# Substitutions in a minibinder against 3-deoxy-manno-octulosonate cytidylyltransferase

Our target is this Neisseriaceae enzyme, possibly just one domain of it: MTDLRHLSRKEQKLLADVALLVQNDDQEFNYEMLKAAAPDEASGEFWFRMAETLSTLPPNRSLDLRLNGGRLTVAVSILSVLLQDNPEVPQLWAQKVIALNYLAHGHQTRALGLAQQADKAAEANEEEYLAKTLSQNLLSTLKDALERFPEDTWFAEMRDDAWKHFGAEQVV

We start from this 80-residue minibinder: MKFNFNIDDFKTIEELEDYIDEKLEEIDDILKNSDDKEEIKEALKILEILKKMRYPKEDILEPGKGRTSEKELEEKLKNQ

Folding the sequences together gives this model.
Amino acid sequence: MTDLRHLSRKEQKLLADVALLVQNDDQEFNYEMLKAAAPDEASGEFWFRMAETLSTLPPNRSLDLRLNGGRLTVAVSILSVLLQDNPEVPQLWAQKVIALNYLAHGHQTRALGLAQQADKAAEANEEEYLAKTLSQNLLSTLKDALERFPEDTWFAEMRDDAWKHFGAEQVV
Amino acid sequence: MKFNFNIDDFKTIEELEDYIDEKLEEIDDILKNSDDKEEIKEALKILEILKKMRYPKEDILEPGKGRTSEKELEEKLKNQ
Repeated sequence: MTDLRHLSRKEQKLLADVALLVQNDDQEFNYEMLKAAAPDEASGEFWFRMAETLSTLPPNRSLDLRLNGGRLTVAVSILSVLLQDNPEVPQLWAQKVIALNYLAHGHQTRALGLAQQADKAAEANEEEYLAKTLSQNLLSTLKDALERFPEDTWFAEMRDDAWKHFGAEQVV
Repeated sequence: MKFNFNIDDFKTIEELEDYIDEKLEEIDDILKNSDDKEEIKEALKILEILKKMRYPKEDILEPGKGRTSEKELEEKLKNQ
């Protein structure tokens, strides 16, 4: 458990409240709602911990990708903003990779499942398009992280895994 | 073999993983015991689909394993 004592009480309370909502898995999230709830001068670390919380997928949780995908998308948005000013912080890149990996896998799994159902071809194609888009974003994020942290074995392993898992359509 | 699959039948990732494991056992049985070349060919196709459906294990995706310590992270982001 990361020590958050240096964050304000309002920051700590909002993080705790969101963590409970993520565990219940019934809440829609969007970035504008979180910005409105957050203190006006919320720190970069608060926003990183929010993204970390939003990108959590506990083992026994809902397979409903619309709810989980929404909070994962918000996490990616938060991290993209943080990276604009803090590209030297490898934990921001790592968390964005985690969120994109979950999103791409979820949409690919849904696409493959829908493709097995006779009347779901249009929905399967929509999910496949999303999975392809997200996997390309994931690979691009990993490329950029490796340019900045070329000796980081975790980013290299994640790139190799992502290429192996999502790159089959681009490799003959 | 054909597998009947409806993604909406699964409430959790664990339920999906259990289904995948069950089908992998069926595929293993077909590959060992079937004389039907078309059944074997279909089983191999389904095997490739099931391999792509697995979610990443969370211990591989643990955040915060970068080179910057937790204290360094706090300092770099404290002033944003």

The site is mostly helical. The binder's opening loop lies along the target's Arg110 to Gln117, its middle crosses His105 and Trp154, and its third helix meets Glu45, Phe48 and Gln91. Every structure and binding effect we discuss is computed, so however plausible, none is a measurement. We make each mutant from the incumbent, the best design so far, and compare the two.

## M53I

We begin with the binder's Met53, which touches the target's Thr109 and Leu112 and hydrogen-bonds to Thr109 through its backbone. With isoleucine here, the predicted effect is negative. The mutant has no reliable binding pose, so we can only infer that a β-branched side chain fits this helix end less well than flexible methionine.

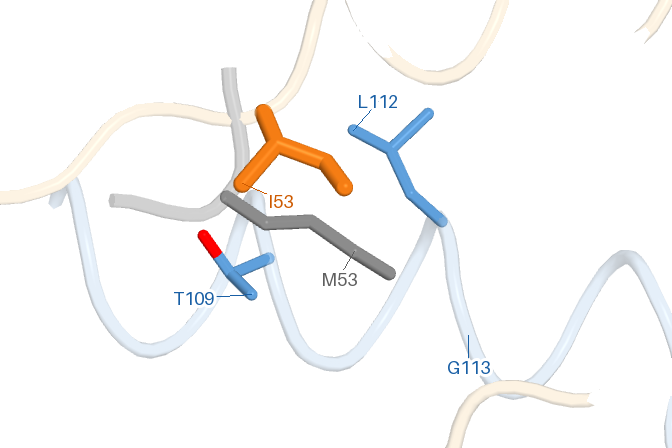
M53I beside the target's Thr109, Leu112 and Gly113, with the old side chain gray, the new one orange and target residues blue. Here and below, any dashes link polar atoms that lie close in one sampled model; the text follows the consensus of the predictions, so the two can differ.

## K78Y

Lys78, in the binder's third helix, only grazes the target's Ser43. Tyrosine leaves predicted binding about the same. The ring rests against the target's His6, but this peripheral contact seems to add little, and we keep the incumbent.

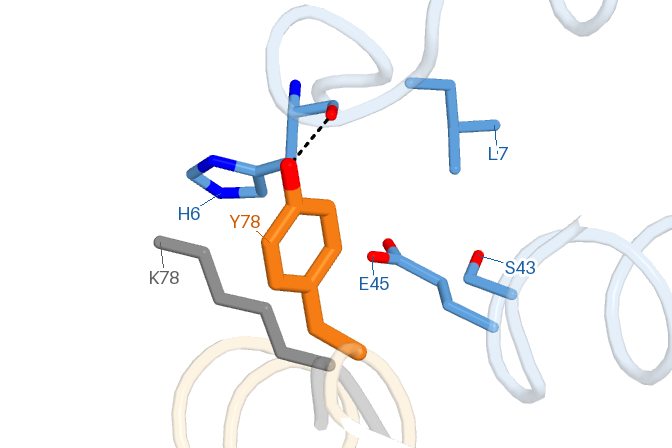
K78Y with the target's His6, Leu7, Ser43 and Glu45.

## K11W and I60T

Now we change two binder loop residues. Lys11 shares a backbone hydrogen bond with the target's Leu63, and Ile60's backbone bonds to Trp154. This mutant is expected to be a much weaker binder, and its placement is uncertain. Either substitution might disturb the loop shape that positions those bonds; we cannot say which.

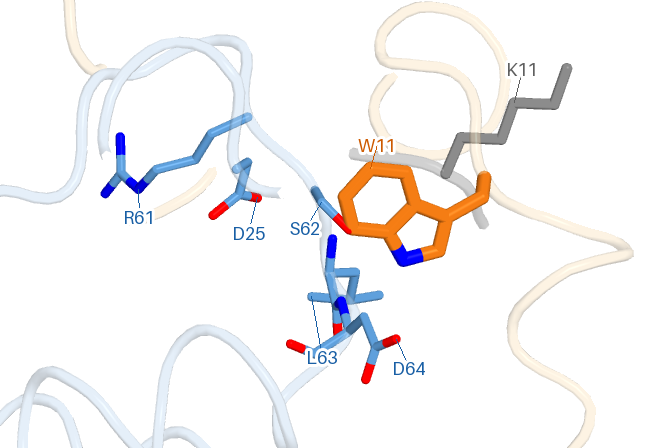
K11W, overlaid on the earlier pose, near the target's Arg61, Ser62 and Leu63.

## L16V and Y55R

The binder's Leu16, in the first helix, leans on the target's Leu63, while its loop residue Tyr55 covers His105 and Gly106. Substituting valine and arginine has a negative predicted effect, with no dependable pose. Valine has less reach and arginine lacks a flat aromatic face, so either could loosen the packing.

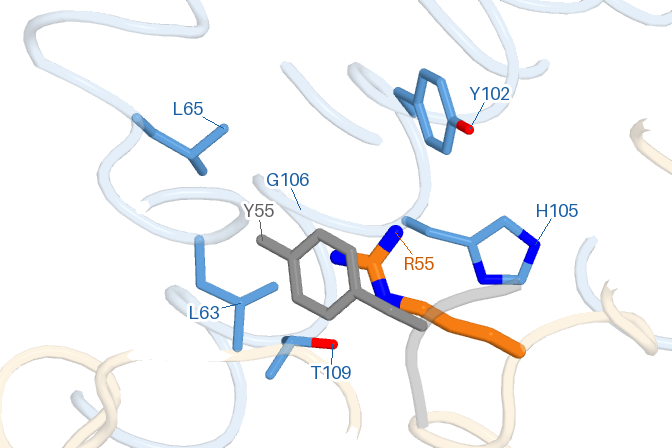
Y55R near the target's Tyr102, His105, Gly106 and Thr109.

## I7D and D8N

In the binder's opening loop, Ile7 touches the target's Leu114 and Asp8 forms a salt bridge with Arg110. They become aspartate and asparagine. The predicted effect is strongly negative, and no convincing complex emerges. We have put a charge beside a hydrophobic partner and removed the charge facing arginine; both may contribute.

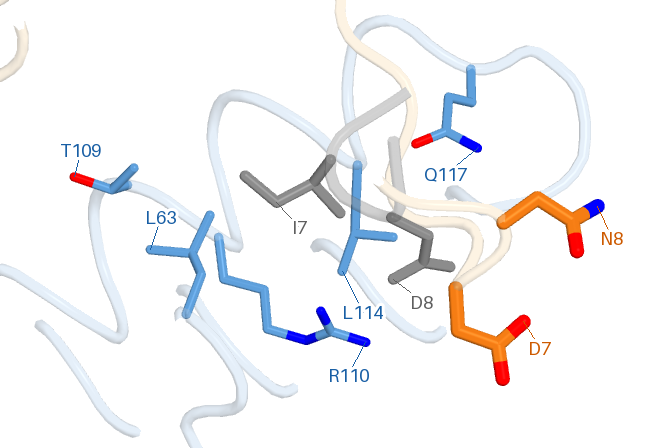
I7D and D8N, overlaid on the earlier pose, near the target's Arg110, Leu114 and Gln117.

## N6L

Next door, the binder's Asn6 rests against the target's Gln117. The leucine mutant is expected to be a weaker binder. Without a trustworthy pose the reason is open, though asparagine may suit this polar neighbor, or the loop's geometry, better.

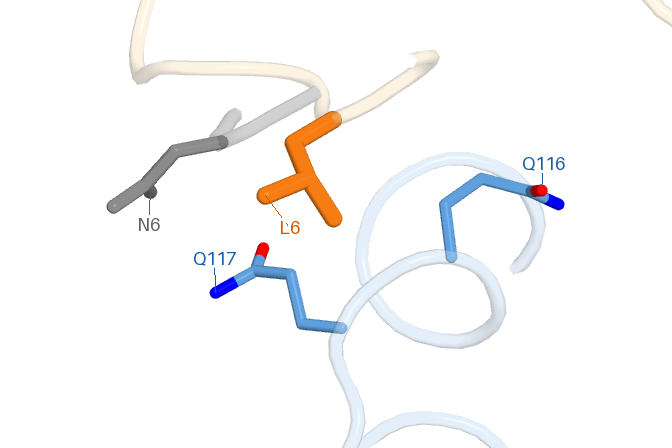
N6L, overlaid on the earlier pose, beside the target's Gln116 and Gln117.

## T12Q

Thr12 sits just before the binder's first helix, against the target's Asn60 and Arg61. What does glutamine do? Its predicted effect is sharply negative, and the binder cannot be placed with confidence. Threonine often caps the start of a helix, and glutamine does that poorly, so the cause may lie within the binder's own fold.

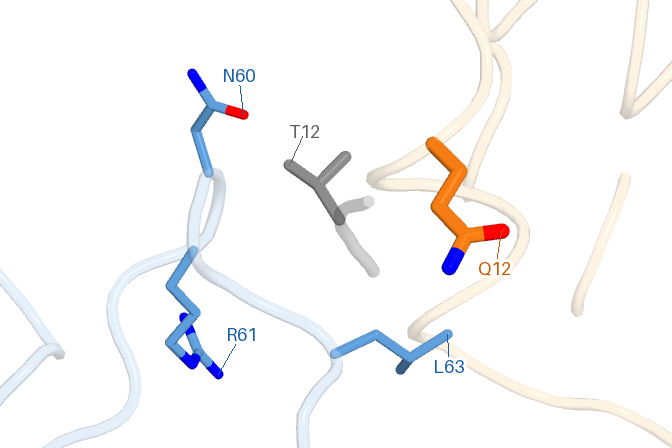
T12Q, overlaid on the earlier pose, with the target's Asn60, Arg61 and Leu63.

## F5D and E70Y

These substitutions lie at opposite ends of the binder: Phe5 lies over the target's Gly113, and Glu70 pairs with Arg49. We expect a far weaker binder from this mutant, which lacks a credible pose. Aspartate cannot cover the surface that glycine leaves open as a ring can, and tyrosine cannot form the salt bridge. Either loss could explain the result.

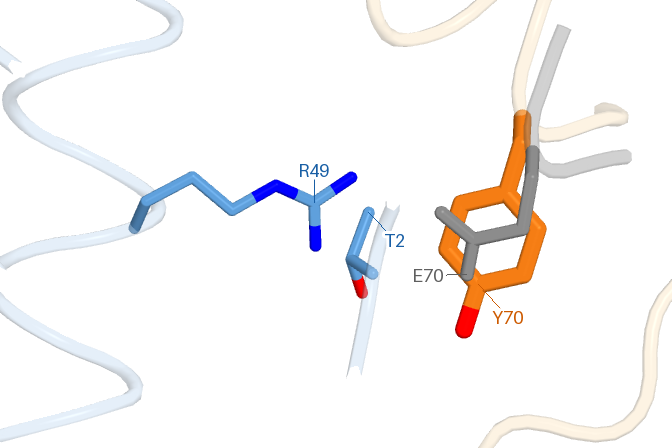
E70Y beside the target's Thr2 and Arg49.

## E14M and L77M

Here we introduce two methionines. The binder's Glu14 touches the target's Asn60; its Leu77 nestles among Gly44, Glu45, Phe48, Asn86 and Leu92, with backbone bonds to the first two. The predicted effect is neutral, and the incumbent stays.

Met14 still touches Asn60. Met77 trades Phe48 for Leu82 and loses the Gly44 bond, while the binder's Lys52 loses its bond to Gln108. The pocket appears to accept another flexible hydrophobic residue, though the two substitutions could offset each other.

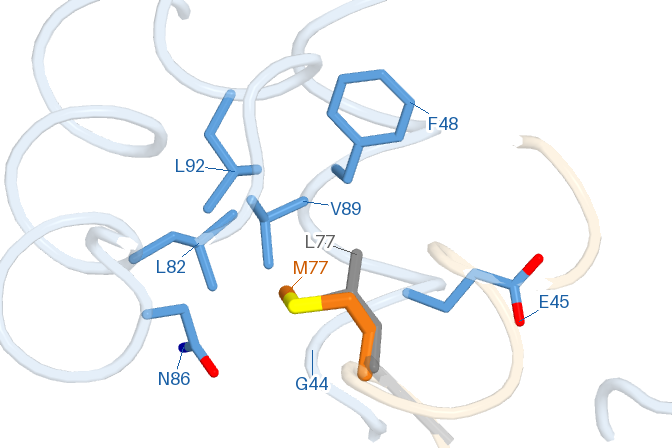
L77M among the target's Gly44, Glu45, Phe48, Leu82, Asn86 and Leu92.

## L61T

The binder's loop residue Leu61 contacts the target's Tyr102 and Met158. Shrinking it to threonine makes little predicted difference, so we retain leucine. Thr61 merely brushes Trp154, which suggests that the original hydrophobic contacts contribute less than we might guess.

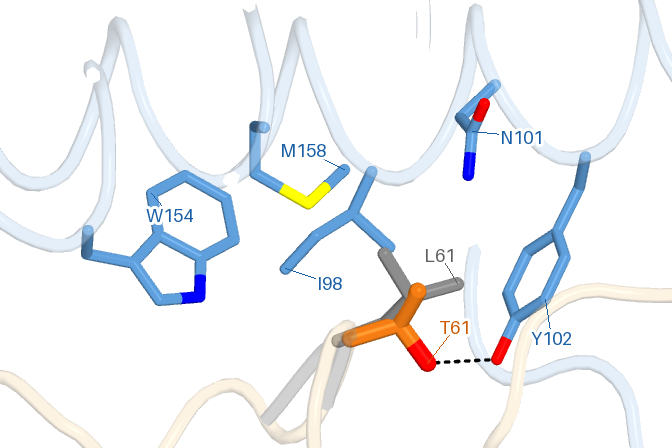
L61T near the target's Tyr102, Trp154 and Met158.

## T68Y and L73V

Thr68, in the loop before the binder's third helix, touches the target's Pro90 and Gln91 and bonds to Gln91 through its backbone. Leu73, within that helix, meets Phe48 and Gln91. With tyrosine and valine, the predicted effect is positive, and this mutant becomes the incumbent.

Tyr68 keeps both packing partners, reaches Ala94 and hydrogen-bonds to Asp152; Val73 retains leucine's partners. Elsewhere, the binder's Arg67 bonds to Thr153, Ser69 bonds to Gln91 and Leu61 meets Asn101, although Ile7 leaves Leu114. Tyrosine's reach and hydroxyl offer a plausible explanation, but the substitutions are not tested separately.

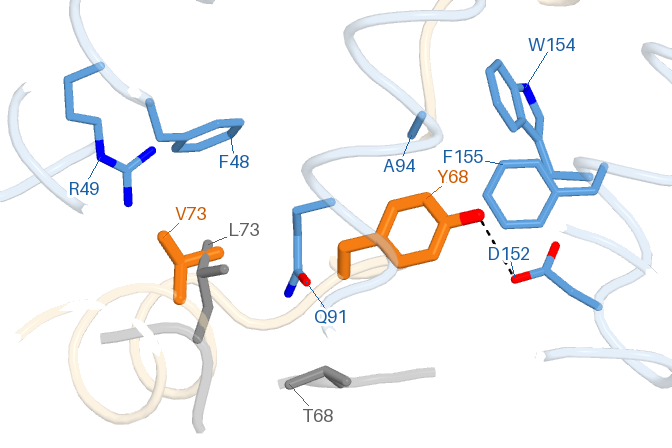
T68Y and L73V, with the old binder overlaid on the new pose, near the target's Phe48, Gln91, Ala94 and Asp152.

## L16Y and K76Y

We return to the binder's Leu16, against the target's Leu63, and also change Lys76, which lies along Glu88 and Val89. Making both tyrosine gives what is expected to be a much weaker binder, with no well-defined pose. A ring might crowd position 16, or lysine's charge might be missed near Glu88.

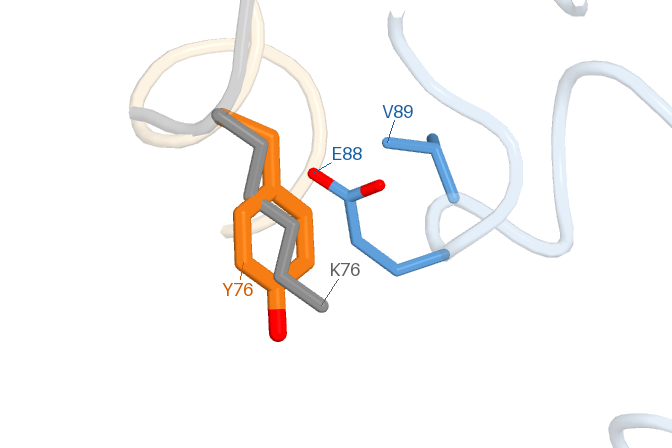
K76Y beside the target's Glu88 and Val89.

## I60R

The binder's Ile60 engages the target's Trp154 through a backbone bond. This time it becomes arginine, with no other substitution. The mutant is expected to be a stronger binder and takes over as incumbent.

Arg60 forms a salt bridge with the target's Asp161, probably because it has both the length and the charge that isoleucine and threonine lack. Farther away, the binder's Ile7 regains Leu114 and adds a backbone bond to Gln117, while Ile13 loses its hold on Arg61.

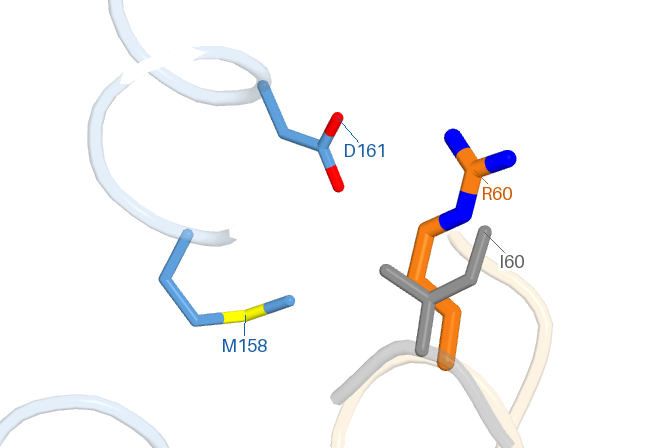
I60R with the target's Met158 and Asp161.

## F3K and E58F

Phe3, near the binder's N-terminus, lies against the target's Gln116, and the binder's loop residue Glu58 hardly reaches Tyr102. For lysine and phenylalanine together, the predicted effect is negative, so the incumbent stands.

Neither new residue holds a steady target contact. The binder's Met1 takes over at Gln116, but Arg67 loses its Thr153 bond and Tyr68 its packing against Ala94 and Asp152. We may be giving up a useful ring for one with no partner, though that does not explain the distant losses.

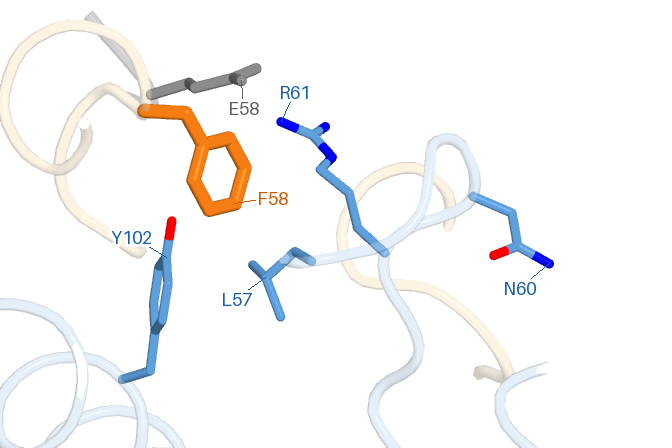
E58F near the target's Leu57, Asn60, Arg61 and Tyr102.

## E62D and V73L

The binder's loop residue Glu62 skims the target's Trp154, while Val73 touches Phe48 and Gln91. We shorten the first to aspartate and restore leucine at the second. The predicted effect is positive, giving us a new incumbent.

Asp62 remains marginal to the interface, whereas Leu73 adds the target's Glu45 and Val89 to valine's partners. The binder's Arg60 now also lies against Met158, and Tyr68 loses Ala94. Fuller packing by leucine is a reasonable inference, but aspartate could be influencing the loop.

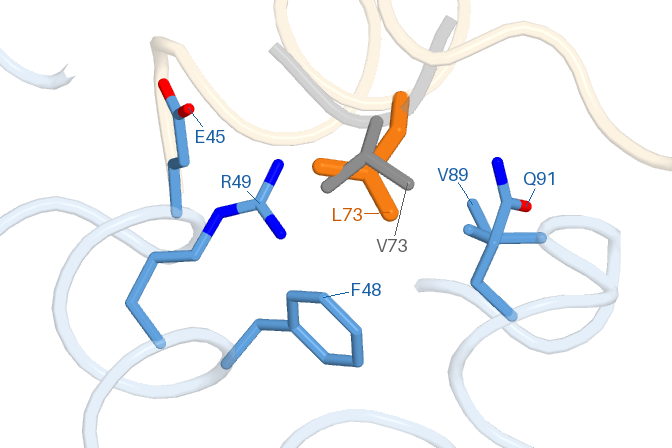
V73L among the target's Glu45, Phe48, Arg49, Val89 and Gln91.

## The resulting design

That mutant is our best overall, carrying I60R, E62D and T68Y. It has a confidently modelled interface and is expected to be a much stronger binder than the starting design.

Here is its sequence: MKFNFNIDDFKTIEELEDYIDEKLEEIDDILKNSDDKEEIKEALKILEILKKMRYPKEDRLDPGKGRYSEKELEEKLKNQ

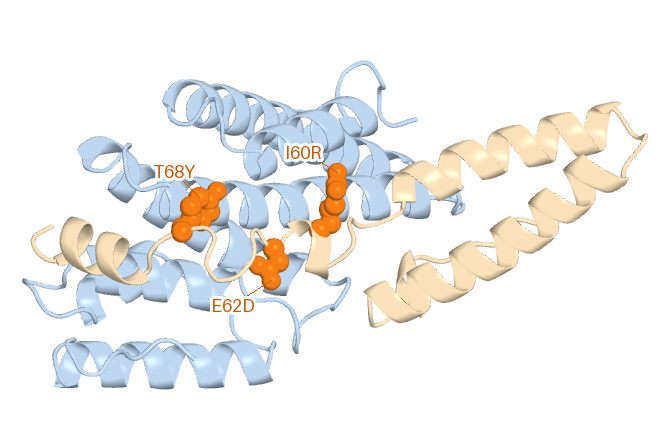
The final complex, with the target pale blue, the binder pale orange and side chains that differ from the start as orange spheres.

## What this target wants

The predictions favor a long, positive side chain at binder position 60, which finally pairs with the target's Glu157 and Asp161 while keeping its backbone bond to Trp154. That is our one gain traced to a single substitution. They also favor Tyr68, whose ring rests against the target's Pro90 and Gln91 and whose hydroxyl can reach Asp152. Near the target's Phe48 and Leu92, they support hydrophobic packing from Leu73, accompanied by Asp62, and from leucine or methionine at 77.

Elsewhere they favor keeping the binder's Asn6, Thr12 and Met53, each tested alone. Paired substitutions argue more tentatively for rings at 3, 5 and 55, aliphatic residues at 7 and 16, lysines at 11 and 76, and acids at 8 and 70 facing the target's arginines. Binder positions 61 and 78 look more forgiving.

The predictions caution against placing charges on hydrophobic contacts, removing salt bridges or disturbing the opening loop and its helix cap. And a new contact alone, as Tyr78 shows us, need not improve predicted binding.